# A minibinder against an oxidized purine nucleoside triphosphate hydrolase

The target was an oxidized purine nucleoside triphosphate hydrolase from the Parcubacteria group. Its binding site comprised an exposed strand edge, a neighbouring helix and nearby loops.

Target sequence: MVQTIQSLCIQLKRRRCVETIRMTVCFPLTGTHIWLGKKKRSFGSGLWNGFGGRQKLGETIRETAKRESHEEAGIMLIRMKRVAVIRFVFRQTRIACEVHYHLSTQWRGVPVETEEMFPAIFEIDDIPYGTMWPADKLYLPVVLSGGLWVGTCIYSDPVKRRLIRLDLSETKRLPY

Starting binder, 63 residues: MTEEEIREEFKKNGISLKVKYDEETNEVEPTVDFENYEEFSEEQRLEHKEKGQLLFQMVLKRR

This is the structural model for those sequences.
Amino acid sequence: MVQTIQSLCIQLKRRRCVETIRMTVCFPLTGTHIWLGKKKRSFGSGLWNGFGGRQKLGETIRETAKRESHEEAGIMLIRMKRVAVIRFVFRQTRIACEVHYHLSTQWRGVPVETEEMFPAIFEIDDIPYGTMWPADKLYLPVVLSGGLWVGTCIYSDPVKRRLIRLDLSETKRLPY
Amino acid sequence: MTEEEIREEFKKNGISLKVKYDEETNEVEPTVDFENYEEFSEEQRLEHKEKGQLLFQMVLKRR
């Protein structure tokens, strides 16, 4: 009996120790163009992505998206729509990132280079998928096409970035 | 048939697009899910699956 209770507690603690990091990514859109930033340091360095980062304690997801876009590219988001939630699991590190994706059609300022990102504008039909996370060529086209999306993505690890599995589903409402 | 027409039909009929990838097969599999699976004949389910595949191909062409 005591051994069984201790075993359950260990399982629950191991589950709690695998933290899900809540993050945002925002893609500013204008006409047929999309702004991306080439990440200069940290997680995903060297790859193009939208503007975003880790949620801070006490922030809403919307507040995180606004703060990160301002910190990374110097823009102030005015209109944004949350369009996807994708849970990324890195098999080797046991890290999970829950990423809340936004599209923004109105902001103040022009994206500028910061310590975190080098911004550039691209045609949506010419997104540089070869220098982005491998799953982006699968999820980003559907996310940009409209609707709401939920999914799970499994990578080997954050360095080799081998795509193991992707499951995306269109949904009527986002679960979180 | 346009992308918007397929999306409206899916919305009306409780059909959602799904996209799957697995390293083991190394294939991208567009498919559909049905809220009311039993309300469709097998022929209707296949037709909607084909529309889901078409929808995904239209989306990919925009890259």

All structures and outcomes were computed predictions, not laboratory measurements.

The binder's first strand paired with the target through backbone hydrogen bonds: L17 with target E170, V19 with L168, Y21 with L166, and the adjoining loop residue E23 with I164. Binder F56, V59 and L60, in the second helix, covered target P141 and V142. Each candidate was compared with the parent, the best design up to that point.

## The paired strand and its flanks

L17->I + V19->A + K20->G + R62->L scored below the parent. I17 still touched target W149 and the backbone pairing survived, but binder S16 lost contact with target E170. Alanine and glycine favor strands less than valine does, so the pairing segment may have become less stable.

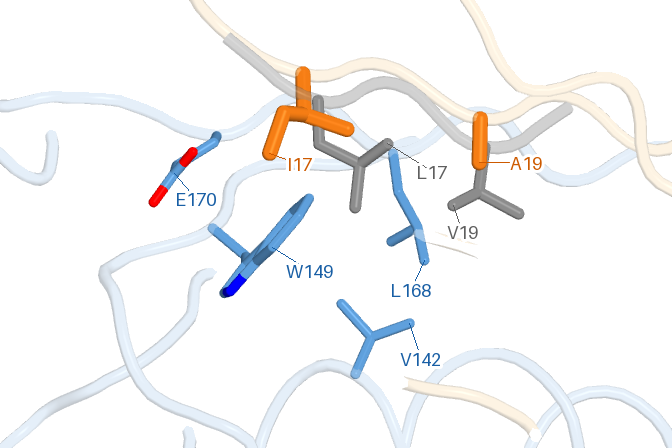
L17->I and V19->A are shown near target W149, L168 and E170, with old side chains gray, new ones orange and target residues blue. Only one of the repeated predictions is pictured each time, with dashes for its possible hydrogen bonds; the text counts only contacts that most of the models share.

K18->M + V19->M + E23->F + L60->F fell far below the parent. No reliable binding arrangement emerged. Binder E23 had formed a salt bridge with target R162, which phenylalanine cannot do, and a ring at 60 might have crowded target P141, but neither effect was isolated.

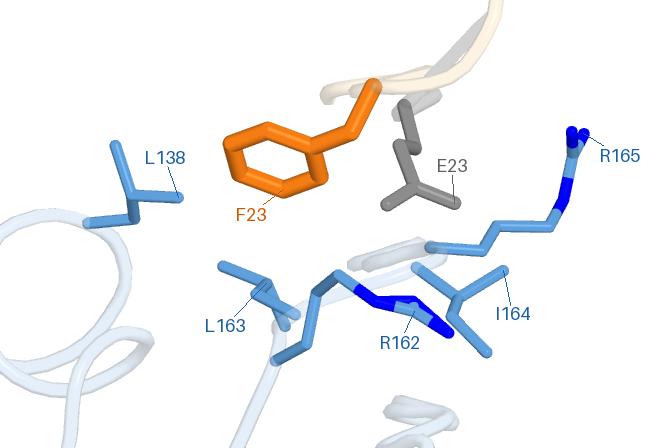
E23->F is shown near target R162, L163 and I164.

L17->V + R63->L also scored far below the parent. V17 kept the contacts with target W149 and E170. At the binder's tip, L63 rested on target P141 instead of Y129, while binder L60 lost P141, suggesting that the new leucine had displaced its neighbour.

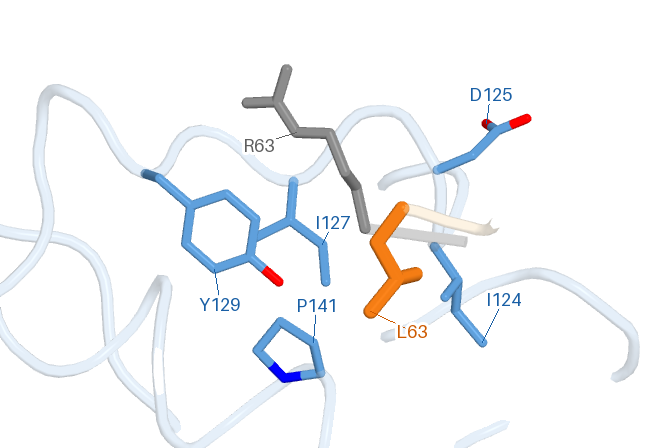
R63->L is shown near target Y129 and P141.

L17->A + Y21->N + E23->A + R63->N came in far below the parent. Its placement was uncertain. In the parent, L17 lay against target W149 and Y21 against target L138, L163 and I164, so the smaller replacements probably offered too little hydrophobic surface.

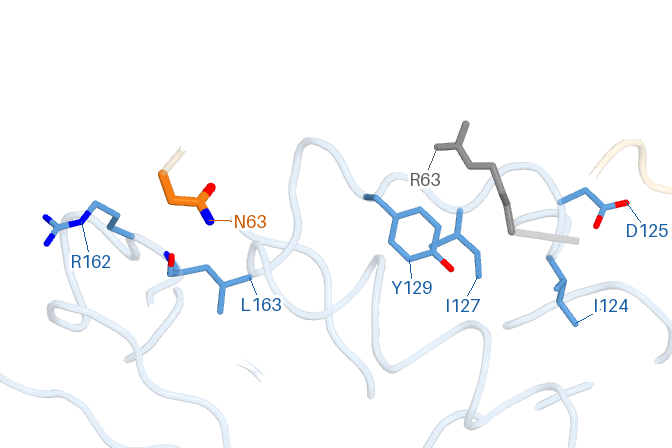
R63->N is shown near target I124 and Y129, with the variant overlaid on the parent's pose.

F10->I + E23->A scored below the parent. A23 kept the backbone bond and packing with target I164 but gave up the salt bridge to R162. Position 10 had no steady target contact with either residue, so any effect there may have come through the binder's own fold.

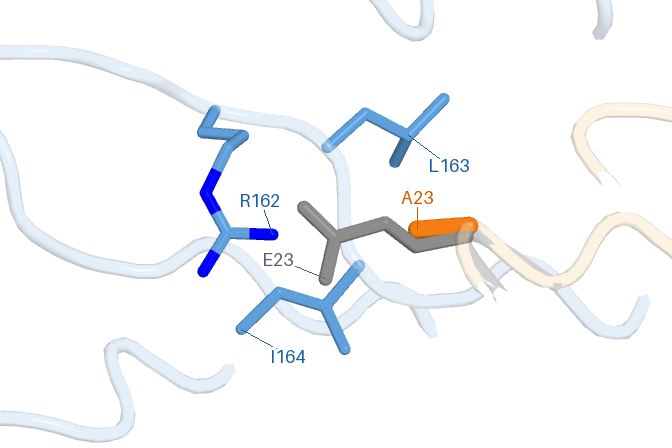
E23->A is shown beside target R162, L163 and I164.

## The helix tip and the strand

K12->T + K20->S + K51->Y + R62->G scored above the parent and replaced it. Positions 12 and 51 had no lasting target contact, and 20 and 62 only grazed the surface. However, binder D22 gained a salt bridge to target R165, and binder R63 now lay against target I124, P141 and S145, with a backbone hydrogen bond to Y129. Glycine's flexibility may have let the tip settle, though no single change could be credited.

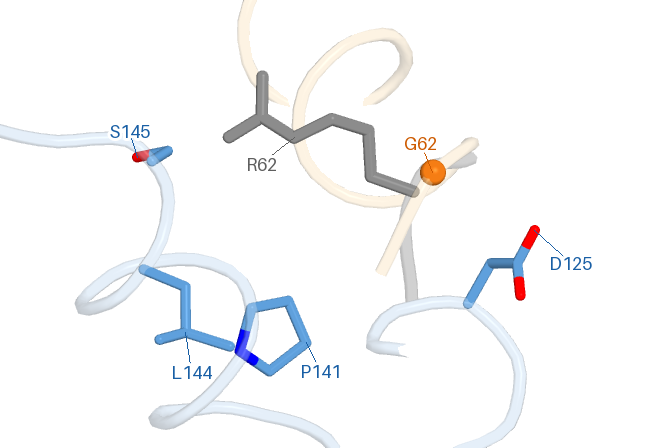
R62->G is shown near target D125, P141 and S145.

E23->Y + R63->Q landed below this new parent. Y23 still touched target R162 and I164 but could not form the salt bridge. Q63 hydrogen-bonded to target D125 and Y129 yet left I124 and S145, perhaps because glutamine lacks arginine's reach.

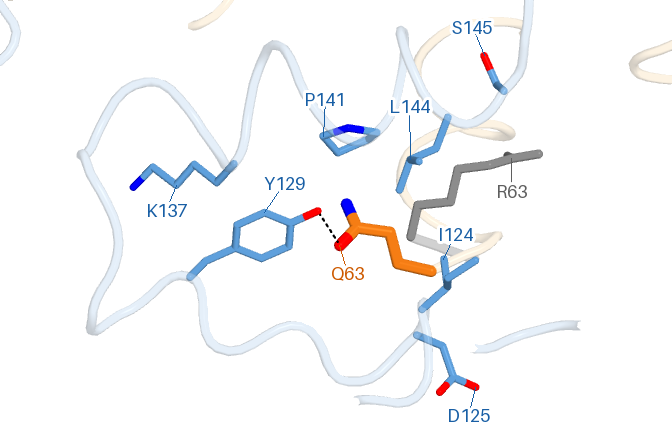
R63->Q is shown among target I124, D125, Y129, P141 and S145.

E3->N + L17->M + Y21->A + R63->K scored far below the parent. The binder could not be placed with confidence. Methionine and lysine were fairly conservative replacements, which made removal of the Y21 ring from target L138, L163 and I164 the leading suspect.

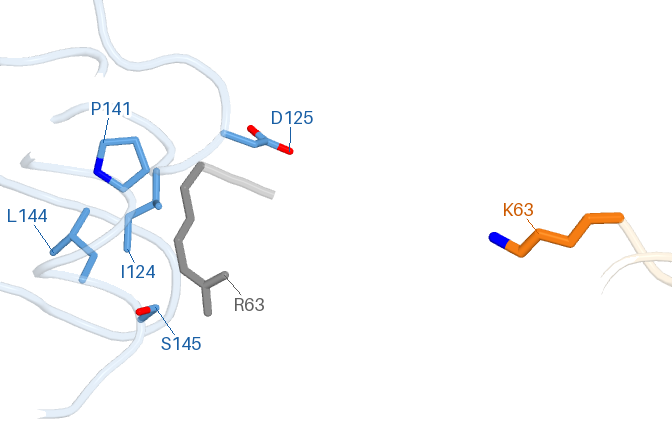
R63->K is shown near target I124, P141 and S145, with the variant superimposed on the parent's pose.

L17->Y + R63->H dropped far below the parent. Y17 still met target W149, and H63 lay against target I124, P141, L144 and S145 but lost the bond to Y129. Elsewhere, binder S16, E35 and F56 lost target E170, K172 and V142, respectively. The two rings may have been accommodated by shifting the binder.

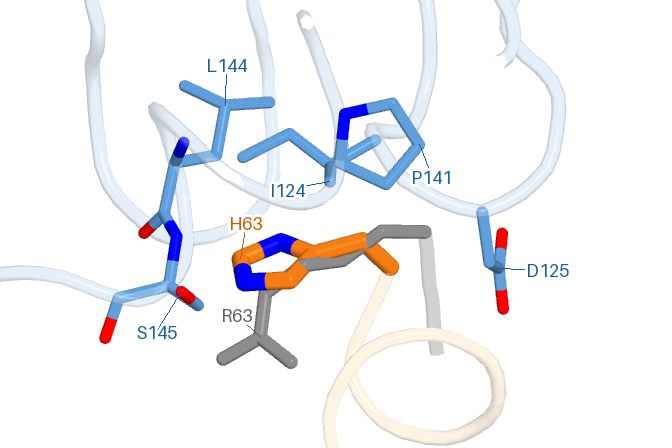
R63->H is shown against target I124, P141, L144 and S145.

L17->I + K18->S + Y21->D + R63->V finished far below the parent. There was no dependable model of the complex. Aspartate at 21 would bring a charge to a hydrophobic patch, and valine at 63 would probably be too short to span arginine's contacts.

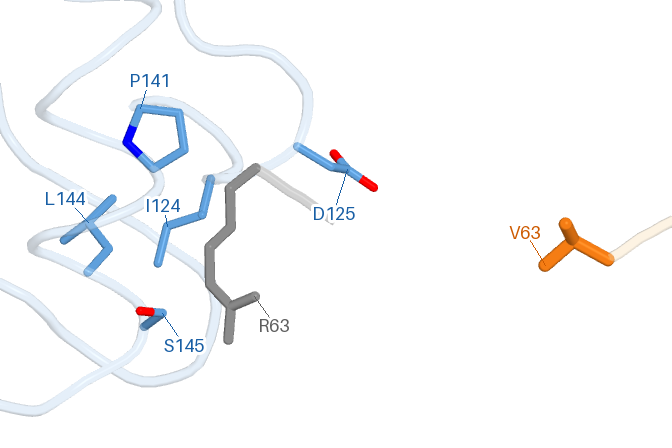
R63->V is shown near target I124, P141 and S145, with the variant laid over the parent's pose.

S20->Y + V28->Y scored far below the parent. Y20 packed against target R165 and D167, Y28 added a hydrogen bond to the backbone of target L138, and binder K18 traded target S169 for a salt bridge with D167. Meanwhile, binder R7 lost its hydrogen bond to target S145, and binder S16 left target E170. The added bulk apparently made new contacts at the expense of the overall fit.

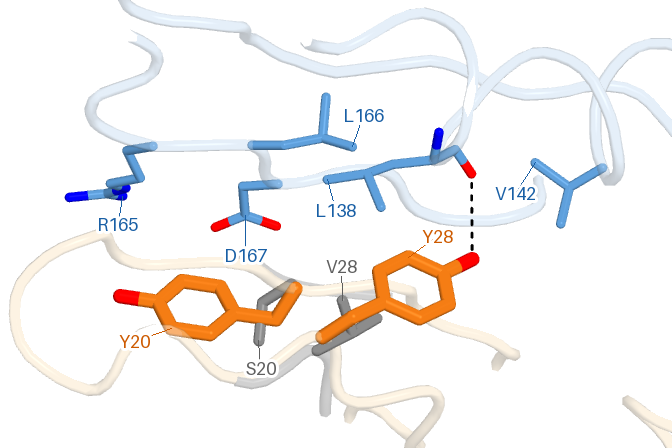
S20->Y and V28->Y are shown near target L138, R165 and D167.

## The strand and surrounding charges

E3->A + L17->E + E35->M + R63->S ended far below the parent. The binder's position was unresolved. Glutamate at 17 would put a negative charge by target W149 and E170, while methionine could not maintain the salt bridge from binder E35 to target K172.

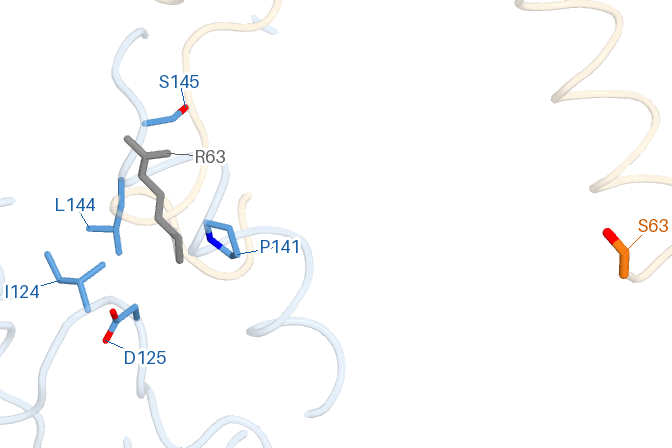
R63->S is shown near target I124, P141 and S145, with the variant overlaid on the parent's pose.

L17->H + V19->W + Y21->D + E35->D scored far below the parent. No trustworthy arrangement was found. Three alternating strand positions, which share one face, had changed together. Greater polarity at 17 and 21 and tryptophan's bulk at 19 could each have spoiled that face.

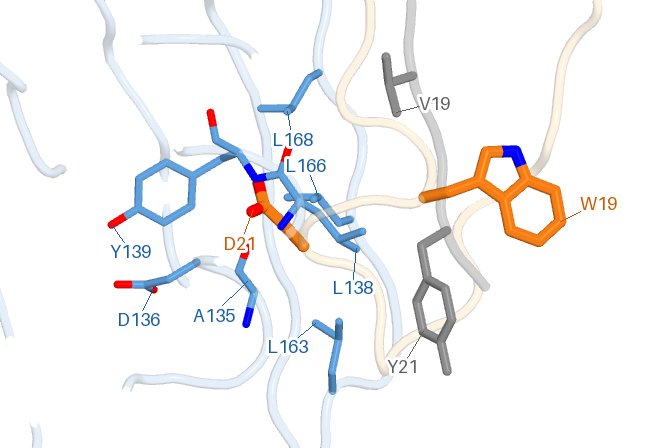
V19->W and Y21->D are shown near target L138, L163, L166 and L168, with the variant placed on the parent's pose.

E23->A + T31->D rose above the parent and was carried forward. A23 again kept its backbone bond and packing with target I164 while losing the R162 salt bridge, and position 31 had no steady target contact before or after. These contacts did not explain the gain. Since E23->A had scored below an earlier parent when paired with F10->I, the accompanying changes evidently mattered.

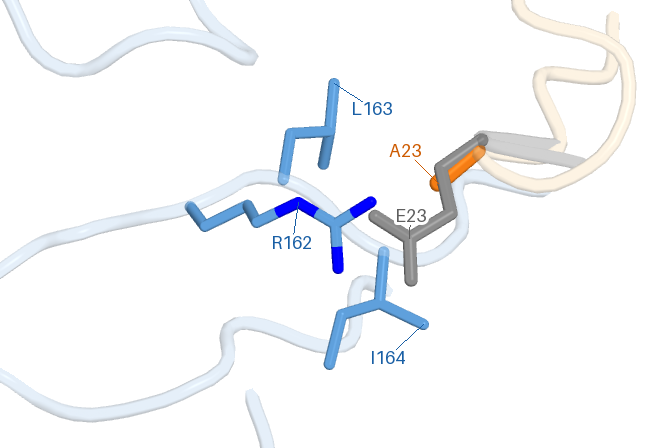
E23->A is shown next to target R162 and I164.

S20->K + Y21->K + F56->V + L60->V scored far below the updated parent. The modelled docking became unreliable. Lysine replaced the ring that had covered target L138 and L163, and the valines offered less surface to target V142 and P141, so both hydrophobic regions may have suffered.

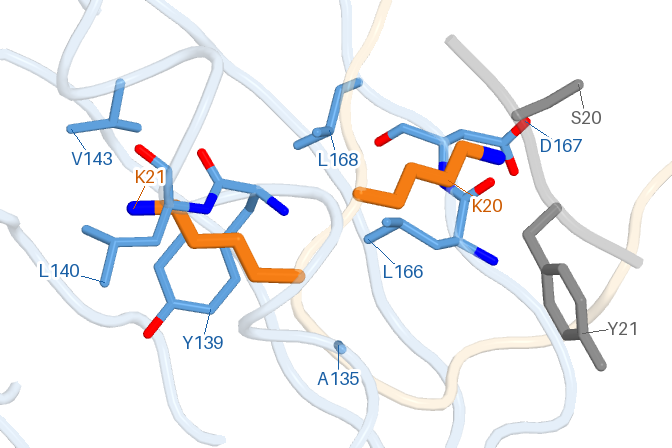
Y21->K and S20->K are shown near target L166, D167 and L168, with the variant superimposed on the parent's pose.

S16->A + A23->D + E35->D + F56->L scored about level with the parent, which was retained. A16 still touched target E170, D35 kept the salt bridge to target K172, and D23 restored one to target R162, while L56 only brushed target V142. Either these differences mattered little or they offset one another.

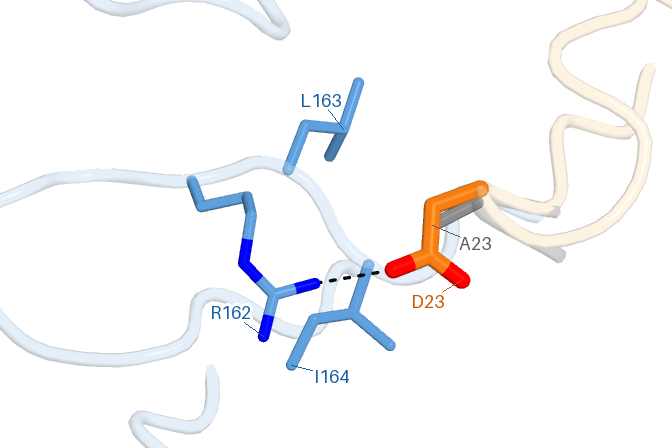
A23->D is shown beside target R162, L163 and I164.

S16->A + L17->R + V19->A + R63->F came out far below the parent. No convincing complex was predicted. Arginine would place a charge where leucine had met target W149, and a rigid phenylalanine might not follow R63's path across target I124, P141, L144 and S145.

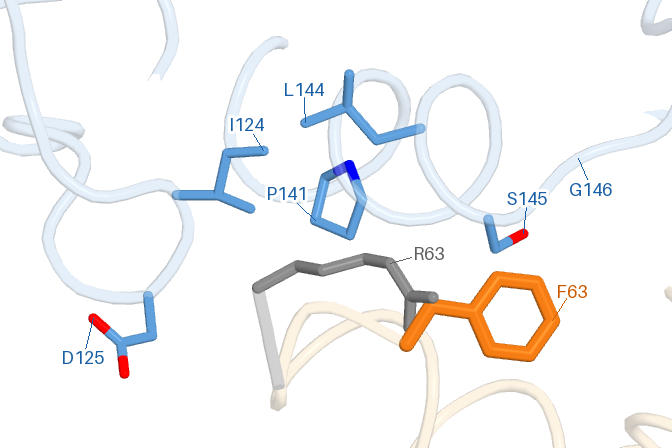
R63->F is shown near target I124, P141, L144 and S145, with the variant laid over the parent's pose.

## The interface as a whole

The best design carried K12->T + K20->S + E23->A + T31->D + K51->Y + R62->G. It scored above the starting binder, and its interface was predicted with confidence.

Final sequence: MTEEEIREEFKTNGISLKVSYDAETNEVEPDVDFENYEEFSEEQRLEHKEYGQLLFQMVLKGR

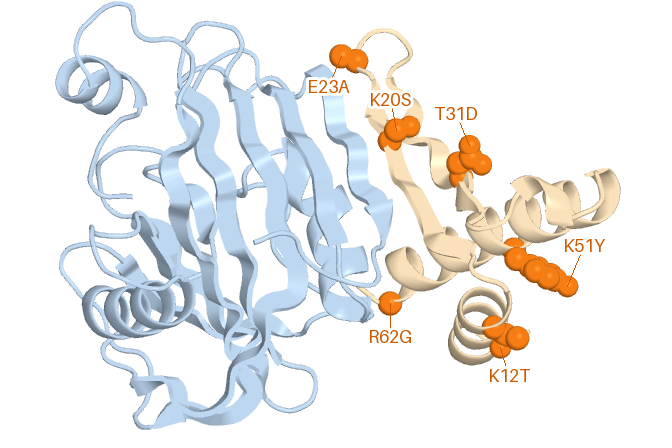
The final complex is shown with the target pale blue, the binder pale orange and side chains that differ from the start as orange spheres.

The predictions favored a binder that paired its backbone with target I164, L166, L168 and E170, with leucine at 17 against W149, valine at 19, and tyrosine at 21 over L138, L163 and I164. They also favored hydrophobic side chains at 56, 59 and 60 over target P141 and V142, and a long arginine at 63. Every candidate that replaced L17, V19, Y21 or R63 scored below its parent, although none of these changes was tested alone.

At the margins, the best model kept binder R7 hydrogen-bonded to target S145 and paired acidic residues at 22 and 35 with target R165 and K172. Small residues at 20 and 62 fitted well, and the salt bridge from position 23 appeared dispensable. The predictions argued against small or charged replacements at 17 and 21, and against adding bulky rings at 20 and 28 together, even when those rings made new contacts.